# Binder variants against human neuroglobin

Target, human neuroglobin: MERPEPELIRQSWRAVSRSPLEHGTVLFARLFALEPDLLPLFQYNCRQFSSPEDCLSSPEFLDHIRKVMLVIDAAVTNVEDLSSLEEYLASLGRKHRAVGVKLSSFSTVGESLLYMLEKCLGPAFTPATRAAWSQLYGAVVQAMSRGWDGE

Starting minibinder: GVKEVIEKLLELVRYLSEIKKGGEFDDRLFELFEELDEATRALSREDQKFIKKQQVKLLEIAMDIFESEELVRQAIEVLETAKEFIESRQ

All structures here, and all verdicts on whether a change helps, harms or preserves binding, are computed rather than measured.

## The contact face of helices 2 and 3

Problem 1. The starting design is the first parent sequence. How does it respond to D27Q in helix 2 and K53T in helix 3?

Solution. The pair is predicted to be neutral, so the parent sequence stays. D27 rests against target P20. The longer Q27 keeps that contact and reaches target R18, hydrogen bonding to its backbone without evident benefit. Position 53 only grazes target S84 with either side chain.

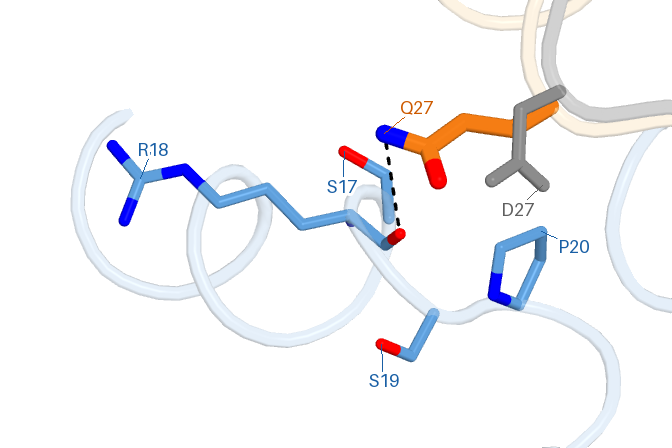
D27Q, with the old side chain in gray, the new one in orange, and target S17, R18, S19 and P20 in blue. These views use one predicted model apiece and draw its polar contacts as dashes; a bond that most other predictions lack is treated as absent in the text.

Problem 2. What follows from R41Q in helix 2 with V56N and M63V in helix 3?

Solution. The changes are predicted to be tolerated, but are not kept. Q41 removes a positive charge near target R10. V56 packs against target S84, L85 and Y88, whereas N56 keeps L85, loses Y88 and hydrogen bonds to N78 and S84. V63 holds target K67 but gives up L70. Gains and losses may cancel.

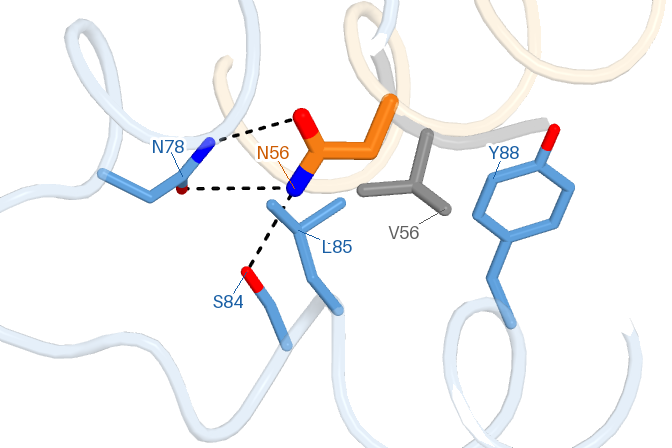
V56N beside target N78, S84, L85 and Y88.

Problem 3. D37L and E60L replace an acid on each of these helices with leucine. Does it matter?

Solution. Predicted binding is essentially unchanged, and the parent sequence stands. L37 meets target T77 and L60 meets target Y88, just as the acids do, suggesting that neither contact needs a charge.

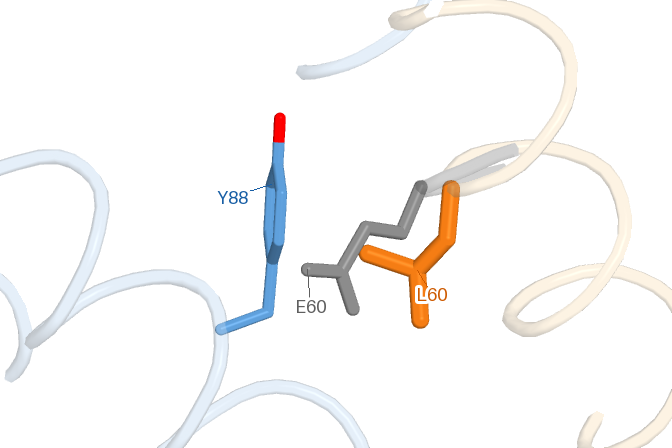
E60L beside target Y88.

Problem 4. What happens when F30H and F33M replace two phenylalanines of helix 2?

Solution. The candidate is a far poorer predicted binder and is dropped. In the parent sequence, F30 lies against target P20, M69, L70 and D73, and F33 also covers L70. The candidate cannot be placed reliably, so its contacts are unknown. Polar histidine and flexible methionine may cover this largely nonpolar patch poorly, but their effects cannot be separated.

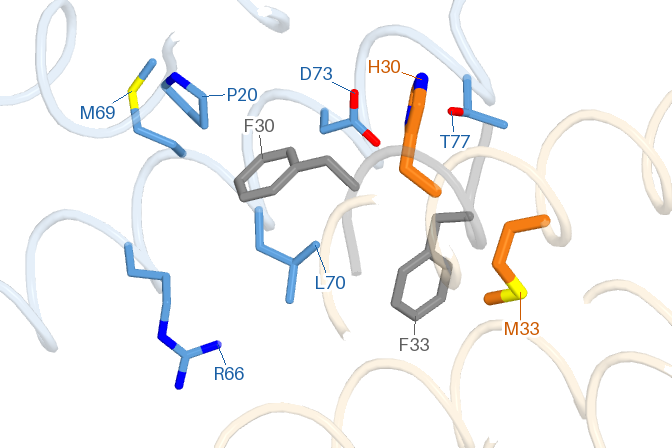
F30H and F33M with target P20, R66, M69, L70, D73 and T77.

Problem 5. How does E60L fare when paired with E34L in helix 2?

Solution. This pair is predicted to impair binding and is discarded. E34 hydrogen bonds to target S17, which L34 cannot do, and the leucine leans on target R14 instead. L60 still meets target Y88. Since E60L is tolerated in candidate 3, lost polarity at position 34 is the likelier cause.

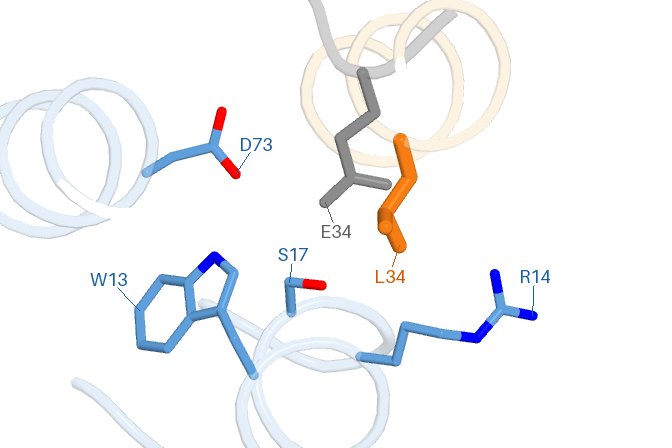
E34L among target W13, R14, S17 and D73.

Problem 6. L29F in helix 2 and R45Y in helix 3 add aromatic rings. What is the effect?

Solution. The modelled interface deteriorates, so neither is kept. F29 touches target L70 as L29 does, while Y45 loses the arginine's faint contact with target E80. Elsewhere, V56 leaves target Y88 and M63 loses its backbone hydrogen bond to target K67, perhaps because added bulk shifts the binder.

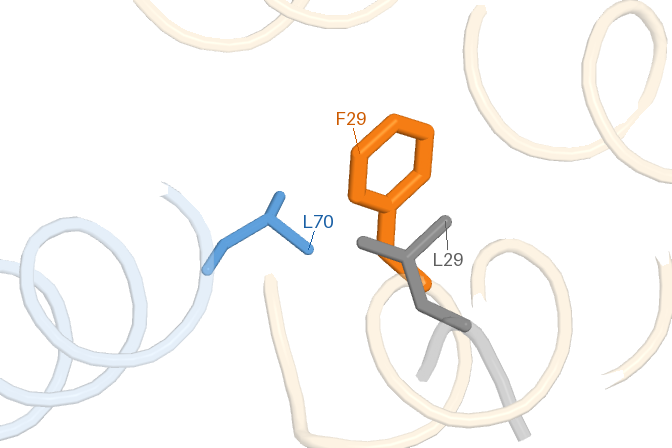
L29F beside target L70.

Problem 7. What if D27A and R41N remove two charges from helix 2?

Solution. The predicted effect is neutral, and the parent sequence remains. Position 27 trades target P20 for R18, and N41 makes no lasting contact where R41 sits near target R10. Neither original side chain appears essential here.

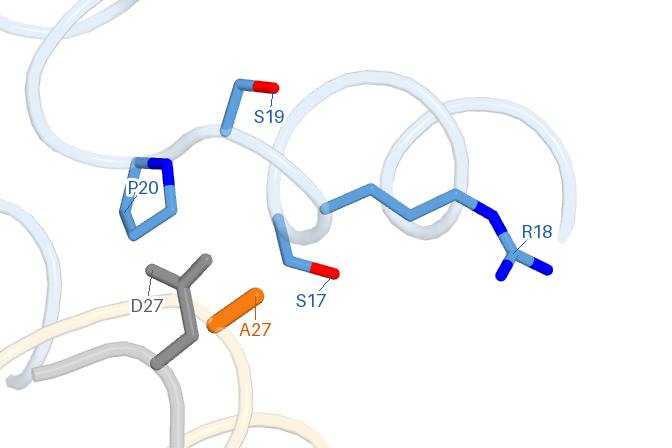
D27A near target S17, R18, S19 and P20.

Problem 8. D37N and V56N put asparagine on both helices. How does this candidate compare?

Solution. It is a poorer predicted binder and is set aside. D37 normally meets target T77, and V56 meets target S84, L85 and Y88, but this candidate has no dependable bound arrangement. Both positions accept changes in earlier candidates, including V56N itself, so the contacts leave the result unexplained.

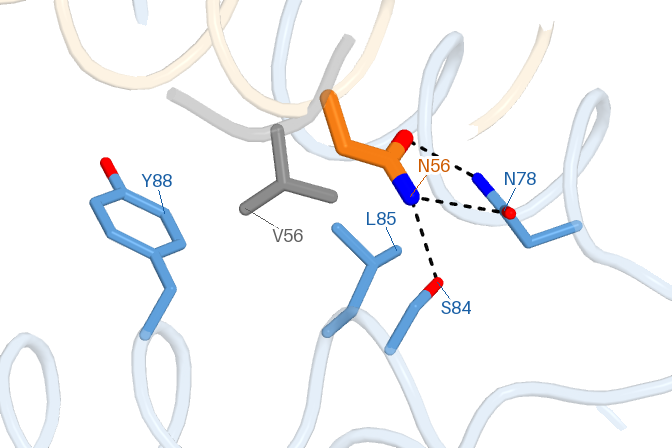
V56N with target N78, S84, L85 and Y88.

## Around target S17, D73 and T77

Problem 9. What do E31V and E34N, both in helix 2, do together?

Solution. They are predicted to improve binding, and this candidate becomes the parent sequence. Position 31 has no lasting target contact either way. E34 hydrogen bonds to target S17 but brings its negative charge close to target D73, while uncharged N34 only brushes target D73 and T77. Relief of repulsion with polarity retained is plausible, although V31 may contribute.

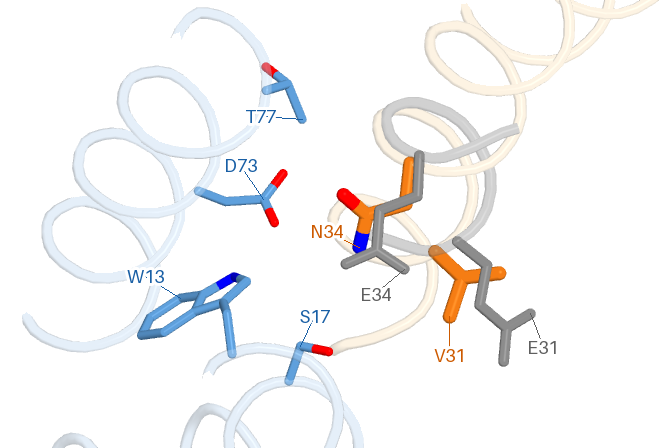
E34N and E31V with target W13, S17, D73 and T77.

Problem 10. How does the new parent sequence take F25R in helix 2 with K52T and L59M in helix 3?

Solution. The trio is predicted to be severely damaging and is rejected. F25 packs against target D63, R66 and K67. R25 exchanges that packing for a salt bridge to D63 and a backbone hydrogen bond to R66. T52 touches target T77 but loses the lysine's hydrogen bond to its backbone, and M59 adds target A74 to L70 and Y88. The new polar contacts may not repay what is lost, though no single change can be blamed.

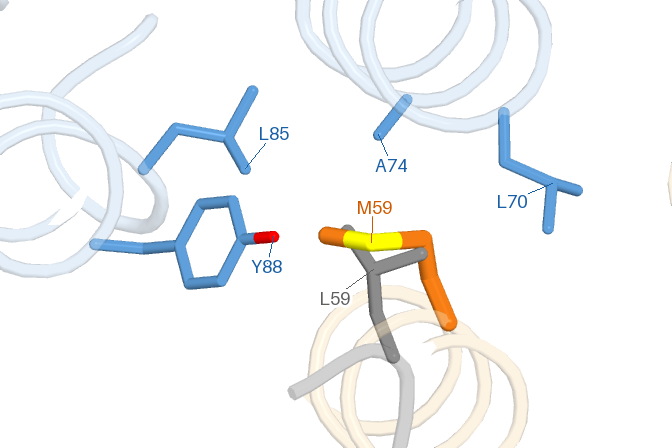
L59M among target L70, A74, L85 and Y88.

Problem 11. What is the result of D37G and T40I in helix 2?

Solution. The modelled interface improves greatly, and both changes enter the parent sequence. D37 packs against target T77, whereas G37 scarcely reaches it. Position 40 makes no steady contact before or after. Nearby, N34 now hydrogen bonds to target S17 and D73, and E38 forms a salt bridge with target R14. Removing a side chain may let the helix settle closer, or isoleucine may stabilize the binder itself.

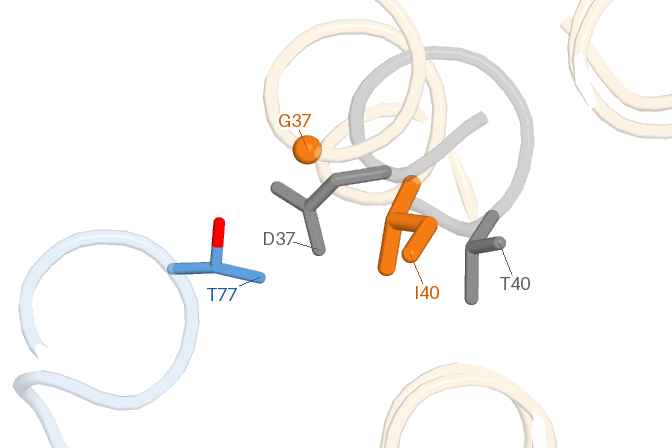
D37G and T40I with target T77.

Problem 12. N34Q lengthens a side chain in helix 2, and Q55S shortens one in helix 3. What follows?

Solution. The pair is predicted to be deleterious and is not retained. Q34 keeps the hydrogen bond to target S17 but loses the one to D73. S55 gives up light contacts with target A74, T77 and N78, and salt bridges to target R14 and E7 also disappear. Asparagine's length may suit position 34 better, though Q55S could share responsibility.

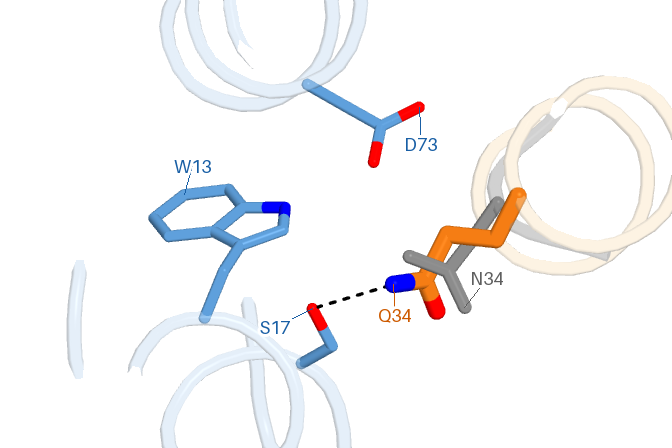
N34Q beside target W13, S17 and D73.

## Along target R66, K67 and L70

Problem 13. How do D26Y, F30L and G37A, all in helix 2, affect the design?

Solution. Together they are predicted to be advantageous, giving a new parent sequence. D26 hardly touches target R66, but Y26 lies across R66, K67 and L70, where a ring can cover the nonpolar stems of the basic residues. L30 keeps target P20, L70 and D73 while giving up W13, S17 and M69. A37, like glycine, just grazes target T77, and alanine generally suits helices better. The tyrosine's packing is a plausible source of the gain, but is not isolated.

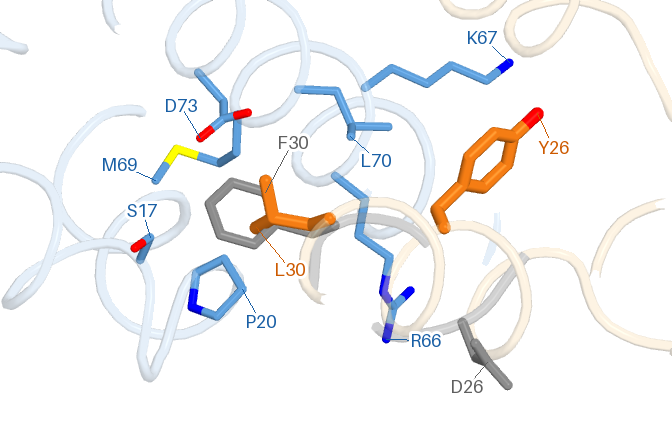
F30L and D26Y with target S17, P20, R66, K67, M69, L70 and D73.

Problem 14. What if Y26D restores the aspartate while M63L alters helix 3?

Solution. This is a much poorer predicted binder, so Y26 and M63 stay. D26 retains only a glancing contact with target R66, and G23 loses its backbone hydrogen bond to target D63. L63 preserves the contacts with target K67 and adds L70 and Y88. The pattern suggests that the ring matters, although branched leucine could also fit less well than methionine.

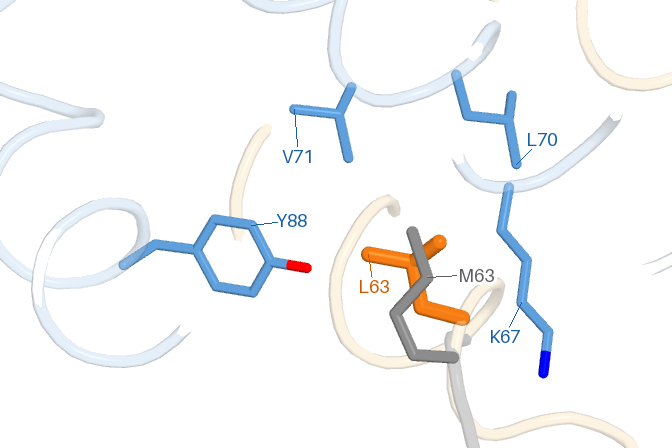
M63L among target K67, L70, V71 and Y88.

## The periphery and the patch by target P20

Problem 15. Do the binder changes E7D in helix 1 and F66Y in helix 3 make a difference?

Solution. They are predicted to be neutral and are not carried forward. Neither position has a lasting target contact with either side chain, which fits the outcome.

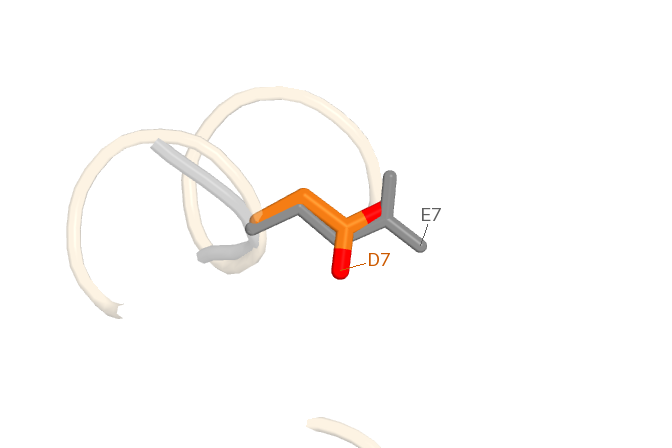
The binder's E7D, with no target residue close enough to draw.

Problem 16. What comes of L30K in helix 2 and K49L in helix 3?

Solution. The candidate is a slightly poorer predicted binder, and the parent sequence stays. K30 still packs against target P20 and L70, and adds a salt bridge to D73 and a hydrogen bond to the backbone of S17. Position 49 remains marginal near target D81. However, L29 leaves target L70, and salt bridges to target R14 and E7 vanish. The cost of partly burying a charge may just outweigh the new bonds.

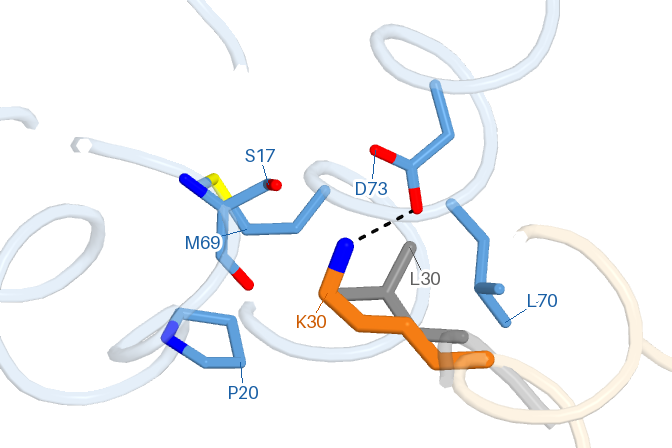
L30K among target S17, P20, M69, L70 and D73.

Problem 17. K21R in a loop and K49R in helix 3 both preserve charge. How do they fare?

Solution. The pair is predicted to be tolerated without gain, and is not adopted. R21 brushes target P59, where K21 has no steady contact. R49 turns a faint contact with target D81 into a salt bridge and hydrogen bonds to target S83. Such peripheral bonds may add little because water competes for them.

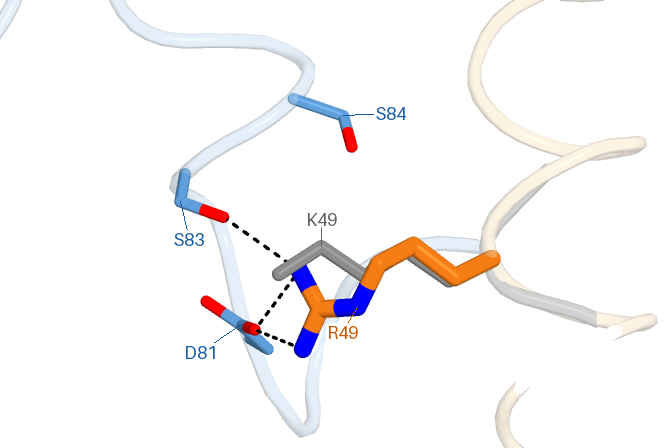
K49R beside target D81, S83 and S84.

## The whole interface

The best design is candidate 13, a far better predicted binder than the start. It carries D26Y, F30L, E31V, E34N, D37A and T40I.

Final sequence: GVKEVIEKLLELVRYLSEIKKGGEFYDRLLVLFNELAEAIRALSREDQKFIKKQQVKLLEIAMDIFESEELVRQAIEVLETAKEFIESRQ

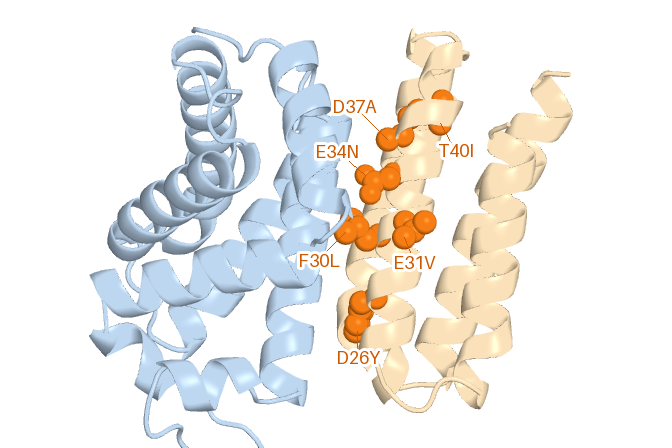
The final complex, with the target in pale blue, the binder in pale orange and side chains that differ from the start as orange spheres.

The predictions favor a nonpolar core around target L70, supplied by binder L29, L30, F33 and L59, with an aromatic residue at position 26 spanning target R66, K67 and L70. Binder V56, E60 and M63 extend the packing to target L85, Y88 and K67. They also favor a short, uncharged polar residue at binder position 34 and a small one at 37, alongside V31 and I40, although these preferences are inferred from grouped changes. Around the core, binder K52 hydrogen bonds to the backbone of target T77, while D27, E38, R41 and R45 pair with target R66, R14, E7 and E80, respectively.

The modelled results argue against combinations that put polar residues at binder position 30, strip the rings from 25 or 26, enlarge 29, or place leucine or glutamine at 34. An acid facing target D73 also appears unfavorable, and extra polar contacts at the rim bring little predicted benefit.